A minibinder against a DUF3102 domain-containing protein from Lachnospiraceae

The surface this binder covers on its target, a DUF3102 domain-containing protein from Lachnospiraceae, spans a polar helical patch, a long loop and a strand near the C-terminus. The binder has 70 residues, with three strands and a helix. All structures and binding outcomes here are computed, and none comes from experiment.

Target sequence: MDVLESSKKYYLDVNLEEAETSIRASLKDAARSVIAVGHYLKVIRDKELYREAGYENVWDYAADTFGFSKSTASRYMARNDKFSVGGNSPILAEEFREYSKAQLQEMLSLDAEQLENVTPDMTVKQIRELKKPKELPYFEIDGQMEIQDILKADQEGQKKDPETEEKLSAYGCRKEYIRMV

Starting binder sequence: MKYRYKVEADVEVFYRDTGDSDYDRYVVTANSPEGAIEAIRKAVAEKYGVGNDPDVKEVEAPLEITRLPQ

Backbone model:
Amino acid sequence: MDVLESSKKYYLDVNLEEAETSIRASLKDAARSVIAVGHYLKVIRDKELYREAGYENVWDYAADTFGFSKSTASRYMARNDKFSVGGNSPILAEEFREYSKAQLQEMLSLDAEQLENVTPDMTVKQIRELKKPKELPYFEIDGQMEIQDILKADQEGQKKDPETEEKLSAYGCRKEYIRMV
Amino acid sequence: MKYRYKVEADVEVFYRDTGDSDYDRYVVTANSPEGAIEAIRKAVAEKYGVGNDPDVKEVEAPLEITRLPQ
Repeated sequence: MDVLESSKKYYLDVNLEEAETSIRASLKDAARSVIAVGHYLKVIRDKELYREAGYENVWDYAADTFGFSKSTASRYMARNDKFSVGGNSPILAEEFREYSKAQLQEMLSLDAEQLENVTPDMTVKQIRELKKPKELPYFEIDGQMEIQDILKADQEGQKKDPETEEKLSAYGCRKEYIRMV
Repeated sequence: MKYRYKVEADVEVFYRDTGDSDYDRYVVTANSPEGAIEAIRKAVAEKYGVGNDPDVKEVEAPLEITRLPQ
């Protein structure tokens, strides 16, 4: 008889507060695990340990071994760079200990000033609102098109978005979706 | 008469292997809405490798297009 057998219903006999506490703890554990993954991917990259497994780069190694695309592996490494103790350890830095995996992902693109305004009780949407839009250079092409001309071209070149029509009718504004493979 | 247009984009990039997404915000001013849209499309494609990175499942980017006063 082991301890698990004698208490196998413990996870059903919980109240709301206990369930909430367990969810929050689990979300924080996920954040810590992500940091460790990033660290050990960086060790494999930096010591070229992938060569011992017969690979020429860390990306092919991670894809075959863990199912990580290059972009996924890079995002793990970037989170480790930003949120680990010392910038390359398997340990989440103390100042970030109360954040979930999802919150840390959204914080990755914030600068130091913006990070000062983040708190663990913020939603992903609230964190996203701290990011200032990236201002692209003024764009100019030959000839100027009216909004009506853009709507006709949009209809002919891609599927129309019902939200775009509603927006334009209210304020002369349009929503469009960029859809990419 | 020539107009200027402000286009704002809330860009979300979805990934296949983890189900995660990235979020970015763009704003551009242009002499046409189509030009502004194309500028955003190019910036997103360059940054996220859209069309080149097979892990990018899709990009959704609601755009708000506003005609600016002269």

Each mutant is made from, and compared with, the best design so far, initially the starting binder. Changes always refer to binder residues.

Arg41Glu, in the helix, is predicted to be neutral. Arginine packs against target Met180, and glutamate keeps that contact while adding Ile178. These neighbours are nonpolar, which may explain why reversing the charge matters little.

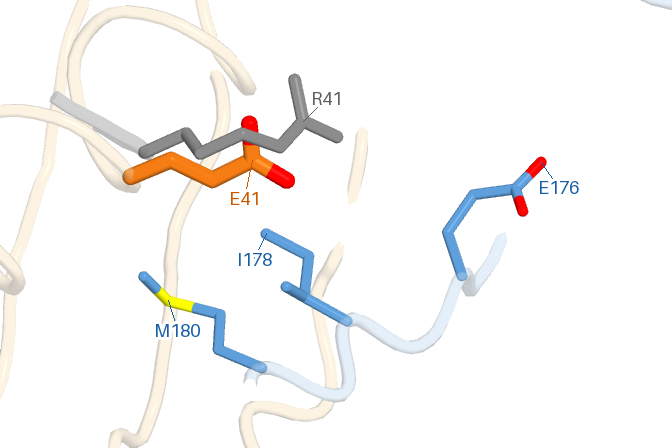
Arg41Glu near target Glu176, Ile178 and Met180, with the old side chain gray, the new one orange and target residues blue. These views use one predicted model apiece and draw its polar contacts as dashes; the description keeps to bonds found in a majority of the models.

Together, Arg4Glu, Asp53Asn, Lys57Pro and Glu60Lys are predicted to be deleterious. Glu4, in the first strand, gains a hydrogen bond to target Tyr138, but loop residue 53 loses its bond to Ser71. The binder shifts, giving up salt bridges to target Arg128 and Lys131. No one change can be blamed.

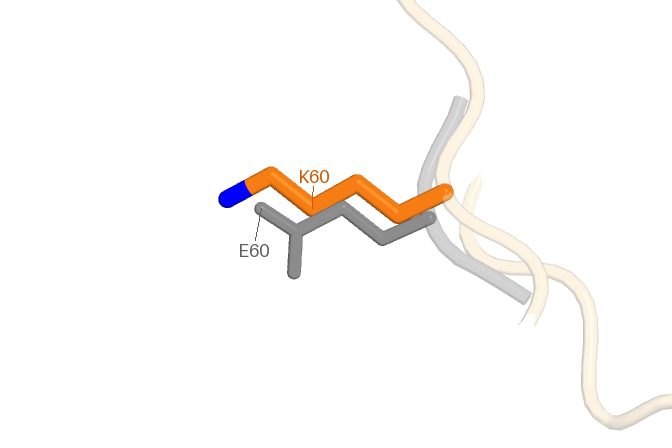
Glu60Lys, with the old binder laid onto the new pose and no target residue close enough to draw.

The mutant carrying Tyr23Trp, Asp55Glu, Leu63Tyr and Glu64Asp also has a deleterious predicted effect. Trp23 preserves the tyrosine's contacts, but the longer acid at loop position 55 loses hydrogen bonds to target Ser69, Ser71 and Thr72. In the third strand, Tyr63 loses leucine's backbone pairing with target Glu176 and its packing on Ile178. Either loss could contribute.

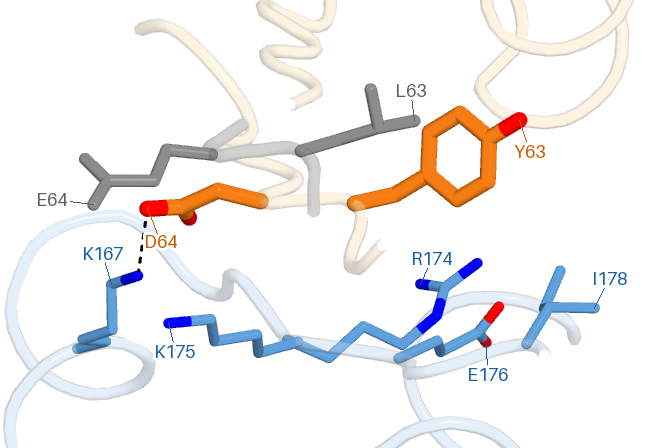
Leu63Tyr and Glu64Asp near target Arg174, Lys175, Glu176 and Ile178.

Combining Asp20Asn, Val28Ile, Lys57Arg and Ala61Ser is predicted to be strongly deleterious. Ile28, in the second strand, retains target Leu136 and adds Phe139, while the other positions have little contact before or after. The binder moves and its Glu12 separates from target Arg128, but the local contacts do not explain so large a penalty.

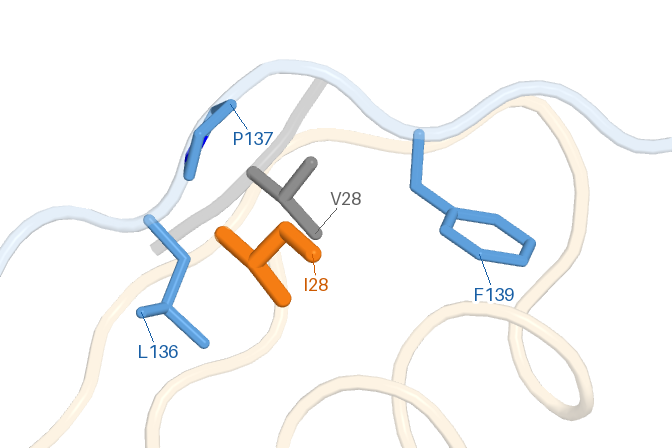
Val28Ile near target Leu136, Pro137 and Phe139.

For Lys2Ser, Pro33Trp, Asp55Thr and Lys57Ser together, the prediction is deleterious. Position 2 lets go of target Gln144, and position 33, in the helix, of Ile150. Thr55 still bonds to target Ser69 but not to Ser71 or Thr72, perhaps because a hydroxyl cannot replace a carboxylate among several donors.

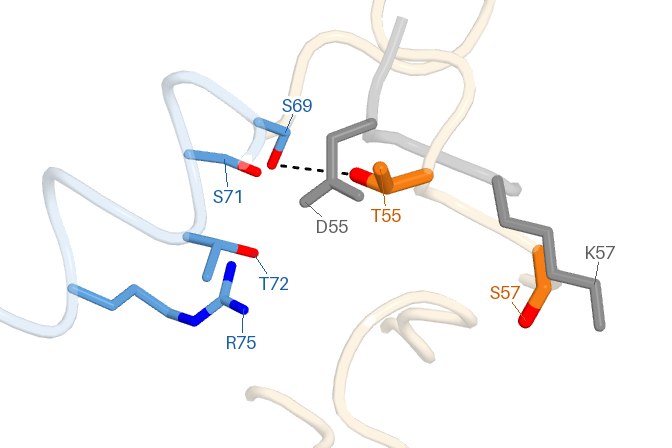
Asp55Thr and Lys57Ser near target Ser69, Ser71, Thr72 and Arg75.

Asp17Glu is predicted to be neutral. The longer loop side chain keeps the hydrogen bonds to target Ser69 and Thr72, and now packs on Phe68 and Ser69 instead of Thr72. Either acid seems able to serve these hydroxyls.

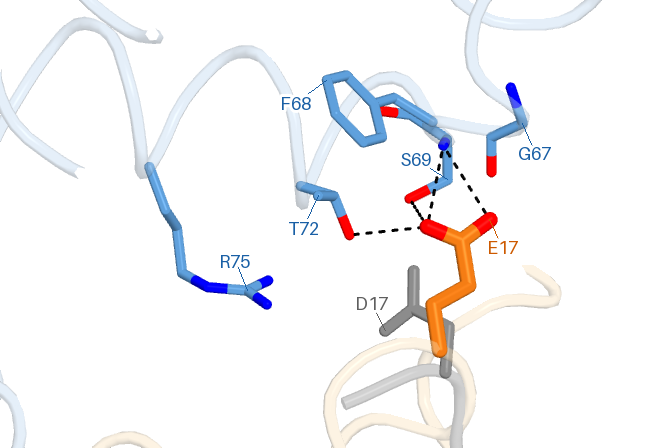
Asp17Glu near target Phe68, Ser69, Thr72 and Arg75.

A neutral effect is likewise predicted for Arg67His, in the third strand. Arginine rests on target Ile147, whereas histidine rests on Tyr171 and pairs with the backbone of Gly172. The exchange of partners apparently balances out.

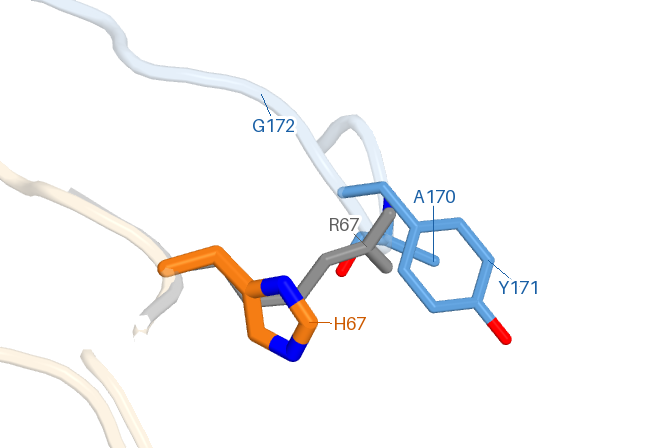
Arg67His near target Ala170, Tyr171 and Gly172, with the old binder laid onto the new pose.

Ala43Gly, in the helix, is neutral in the prediction. Removing the methyl group leaves only a glancing contact with target Leu136. The binder shifts and its Asp24 trades target Lys131 for Lys134, which may help offset the lost packing.

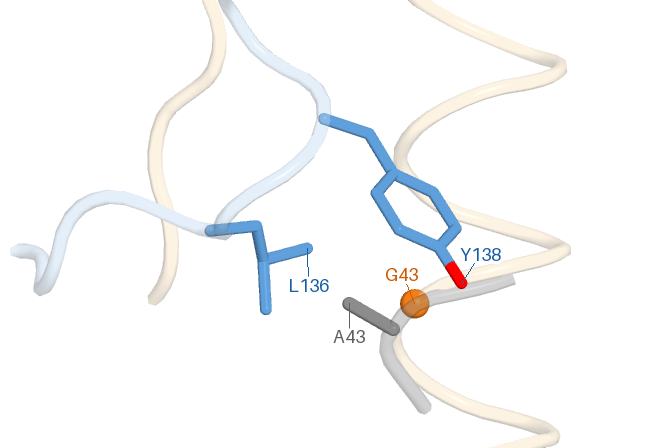
Ala43Gly near target Leu136 and Tyr138, with the old binder laid onto the new pose.

Glu64Leu is predicted to be neutral as well. Both residues merely graze target Arg174 and Lys175, so this third-strand position seems to gain little from either charge or hydrophobicity.

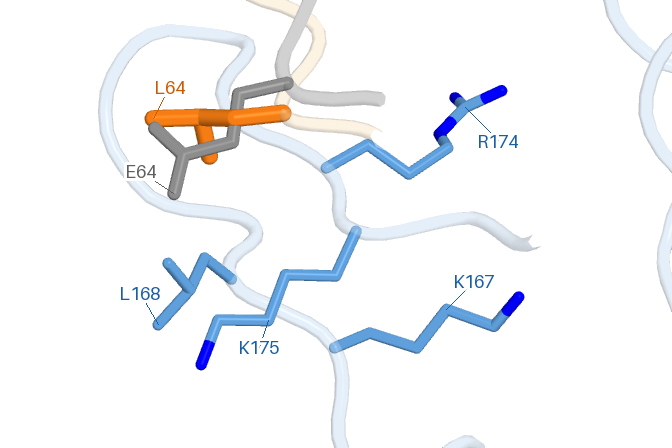
Glu64Leu near target Lys167, Leu168, Arg174 and Lys175.

Tyr23Phe, in the second strand, is predicted to be beneficial, and this mutant becomes the best design so far. Both rings pack on target Arg128, and both residues make a backbone hydrogen bond to Lys131. The contacts do not explain the gain, though they suggest that the hydroxyl is dispensable: an aromatic face can lie against arginine without it.

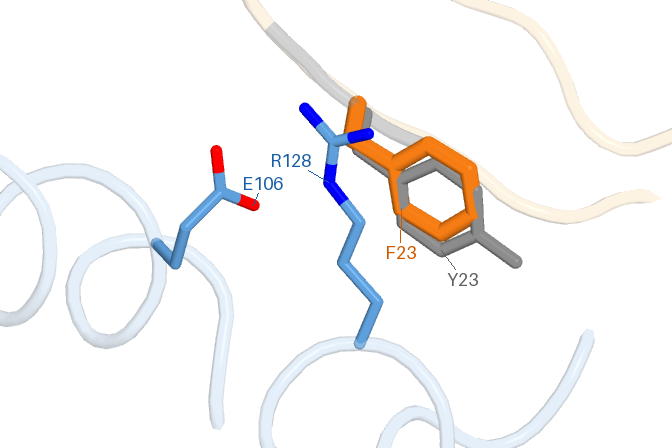
Tyr23Phe near target Glu106 and Arg128.

On this new background, Phe23Trp, Ala43Leu, Val50Phe and Glu60Trp are jointly predicted to be strongly deleterious. Trp23 and Leu43 keep their partners, and Phe50, in a loop, packs on target Met180 and Val181. Trp60 replaces the third strand's salt bridge to target Arg179 with packing. The lost charge pair or the accumulated bulk may be responsible.

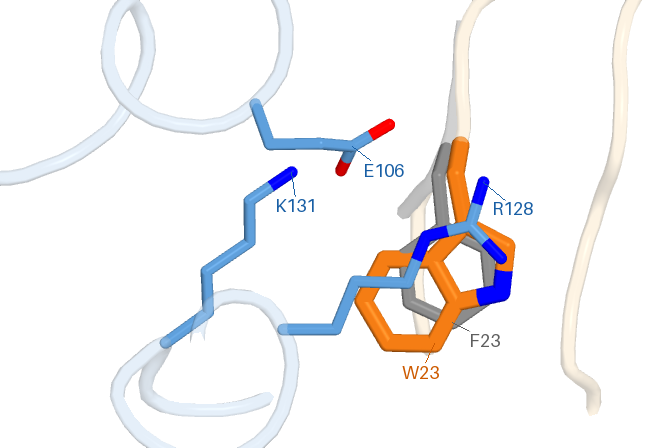
Phe23Trp near target Glu106, Arg128 and Lys131.

The set Tyr5Asn, Tyr26Trp, Gly35Ala and Ile40Val is deleterious by prediction. Trp26 keeps target Lys134 and Leu136, while in the helix Ala35 gains Phe139, Glu140 and Ile141, and Val40 gains Ile178. These contacts leave the result unexplained. Position 5 has no steady partner in either form, so any harm there might lie within the binder's own fold.

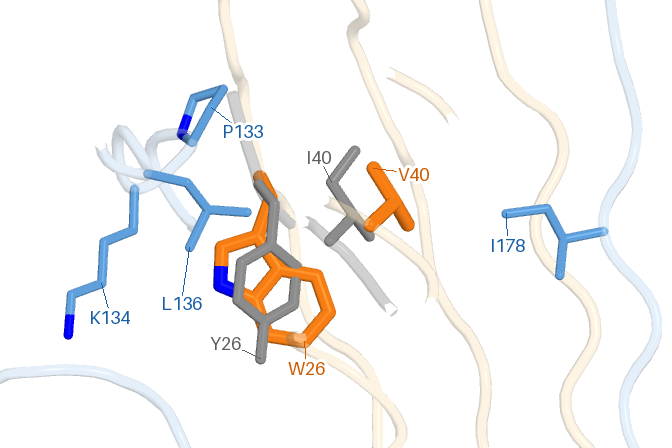
Tyr26Trp and Ile40Val near target Pro133, Lys134, Leu136 and Ile178.

Alone, Gly35Ala is predicted to be neutral. Glycine only brushes target Ile141, whereas the added methyl packs against Phe139, Glu140 and Ile141. Elsewhere, hydrogen bonds to target Ser71 and Thr72 disappear, possibly cancelling the gain. The change is not kept, but it seems unlikely to account for the preceding penalty by itself.

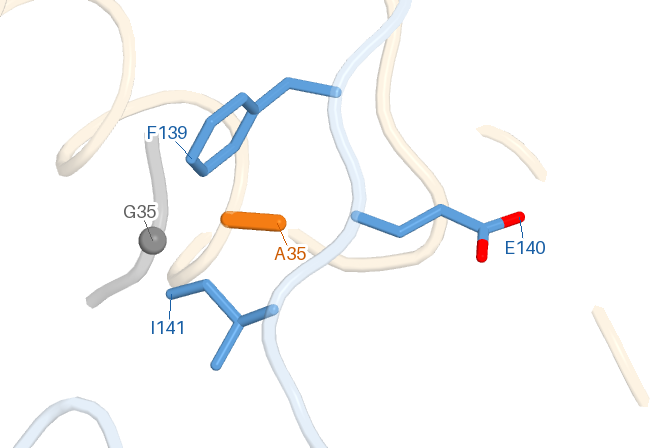
Gly35Ala near target Phe139, Glu140 and Ile141.

A strongly deleterious effect is predicted for Glu12Gln, Ile40Phe, Val44Leu and Lys57Arg together. Uncharged Gln12, in the first strand, abandons the salt bridge to target Arg128 and packs on Arg75. The larger helix residues Phe40 and Leu44 touch target Ile178 and Met180, respectively. As the binder shifts, its Asp10 approaches target Glu106, a probable repulsion.

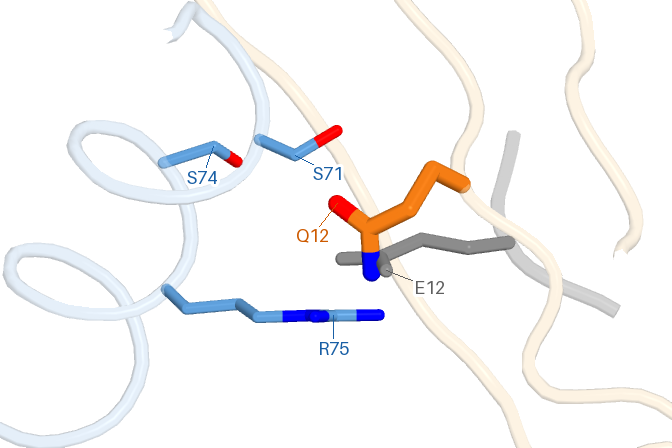
Glu12Gln near target Ser71, Ser74 and Arg75, with the old binder laid onto the new pose.

Leu63Gln on its own is predicted to be strongly deleterious. Leucine packs on target Glu176 and Ile178 and pairs with the backbone of Glu176. Glutamine keeps only marginal contact, and the binder moves. Since tyrosine also lost this pairing, a nonpolar side chain of leucine's size probably helps hold the two strands together.

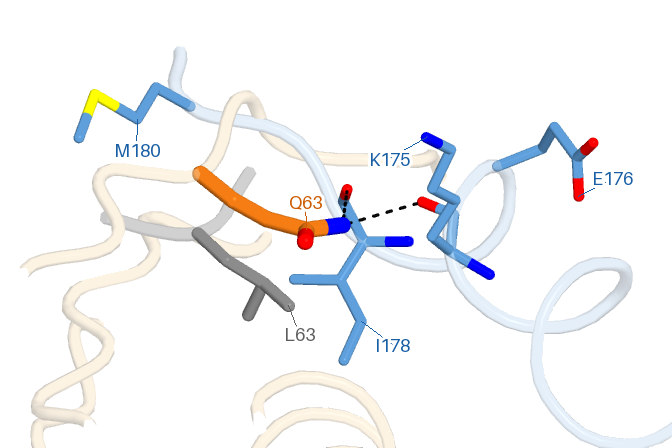
Leu63Gln near target Lys175, Glu176, Ile178 and Met180.

With Phe23Tyr, Arg25Asp, Asn31Asp and Pro62Glu, the predicted effect is strongly deleterious. Besides the return to the less favoured tyrosine, the second strand loses Arg25's packing and hydrogen bond with target Lys131. Asp31, in a loop, bonds to target Tyr138 but puts a negative charge beside Glu140, and Glu62 loses proline's packing on Tyr177. Several costs may add up here.

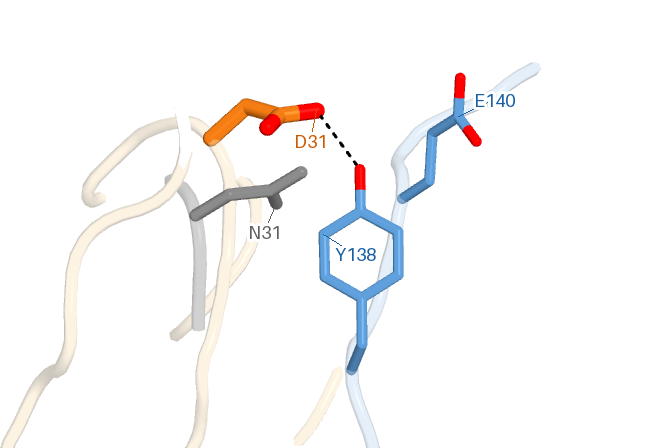
Asn31Asp near target Tyr138 and Glu140, with the old binder laid onto the new pose.

Glu12Asp, Thr18Ser, Asp22Glu and Gly35Ala together are predicted to be strongly beneficial, and all are kept. The binder shifts, and Asp12 exchanges target Arg128 for a salt bridge to Arg75 and a hydrogen bond to Ser71. Where Asp22 only skimmed target Arg75, the longer Glu22 packs on Ser109 and pairs with Lys131. Ala35 again meets target Phe139, Glu140 and Ile141, while Ser18 has little contact. Because Gly35Ala was neutral alone, the rearranged charge pairs are a plausible source of the gain, although none is tested separately.

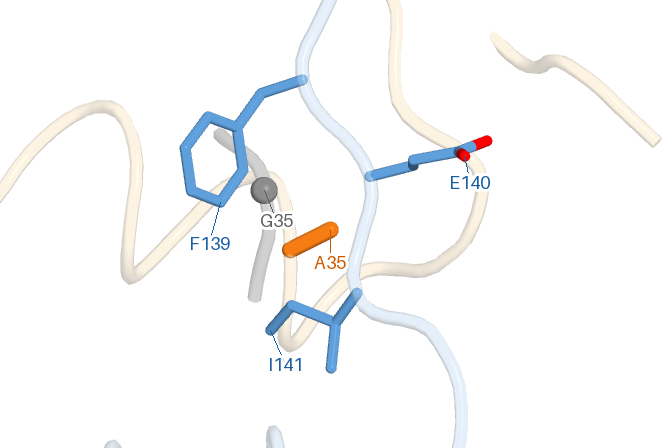
Gly35Ala near target Phe139, Glu140 and Ile141, with the old binder laid onto the new pose.

This mutant is the best design overall, with a confidently modelled interface and a large predicted improvement over the start. It carries Glu12Asp, Thr18Ser, Asp22Glu, Tyr23Phe and Gly35Ala.

Final binder sequence: MKYRYKVEADVDVFYRDSGDSEFDRYVVTANSPEAAIEAIRKAVAEKYGVGNDPDVKEVEAPLEITRLPQ

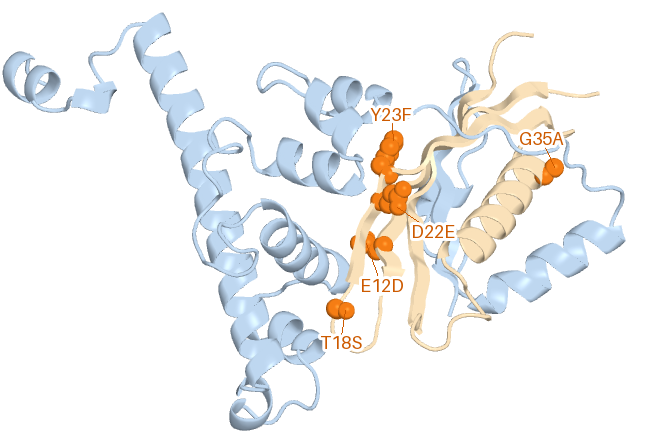
The whole final complex, with the target pale blue, the binder pale orange and side chains that differ from the start as orange spheres.

The predictions favour a binder that pairs its backbone with two stretches of this target. Binder Arg25, Val27 and Thr29 follow the target loop from Lys134 to Phe139, while Val59, Ala61, Leu63 and Ile65 follow the strand from Met180 back to Arg174. The binder's helix covers target Leu136, Phe139, Ile178 and Met180, largely with small or medium nonpolar side chains. Single changes give the clearest preferences: leucine over glutamine at position 63, and phenylalanine over tyrosine at position 23, against target Arg128. On the evidence of the combined changes, the favoured design also offers acids to the target's basic residues, with Asp10 and Asp12 at Arg75, Glu22 and Asp24 at Lys131, and Glu58 at Lys70 and Arg179.

Binder positions 17, 41, 43, 64 and 67 tolerate the single changes tried. The predictions argue most firmly against a polar replacement for Leu63 and, more tentatively, against shortening Arg25 to an acid, placing acids beside target Glu106 or Glu140, or adding bulk at several sites at once.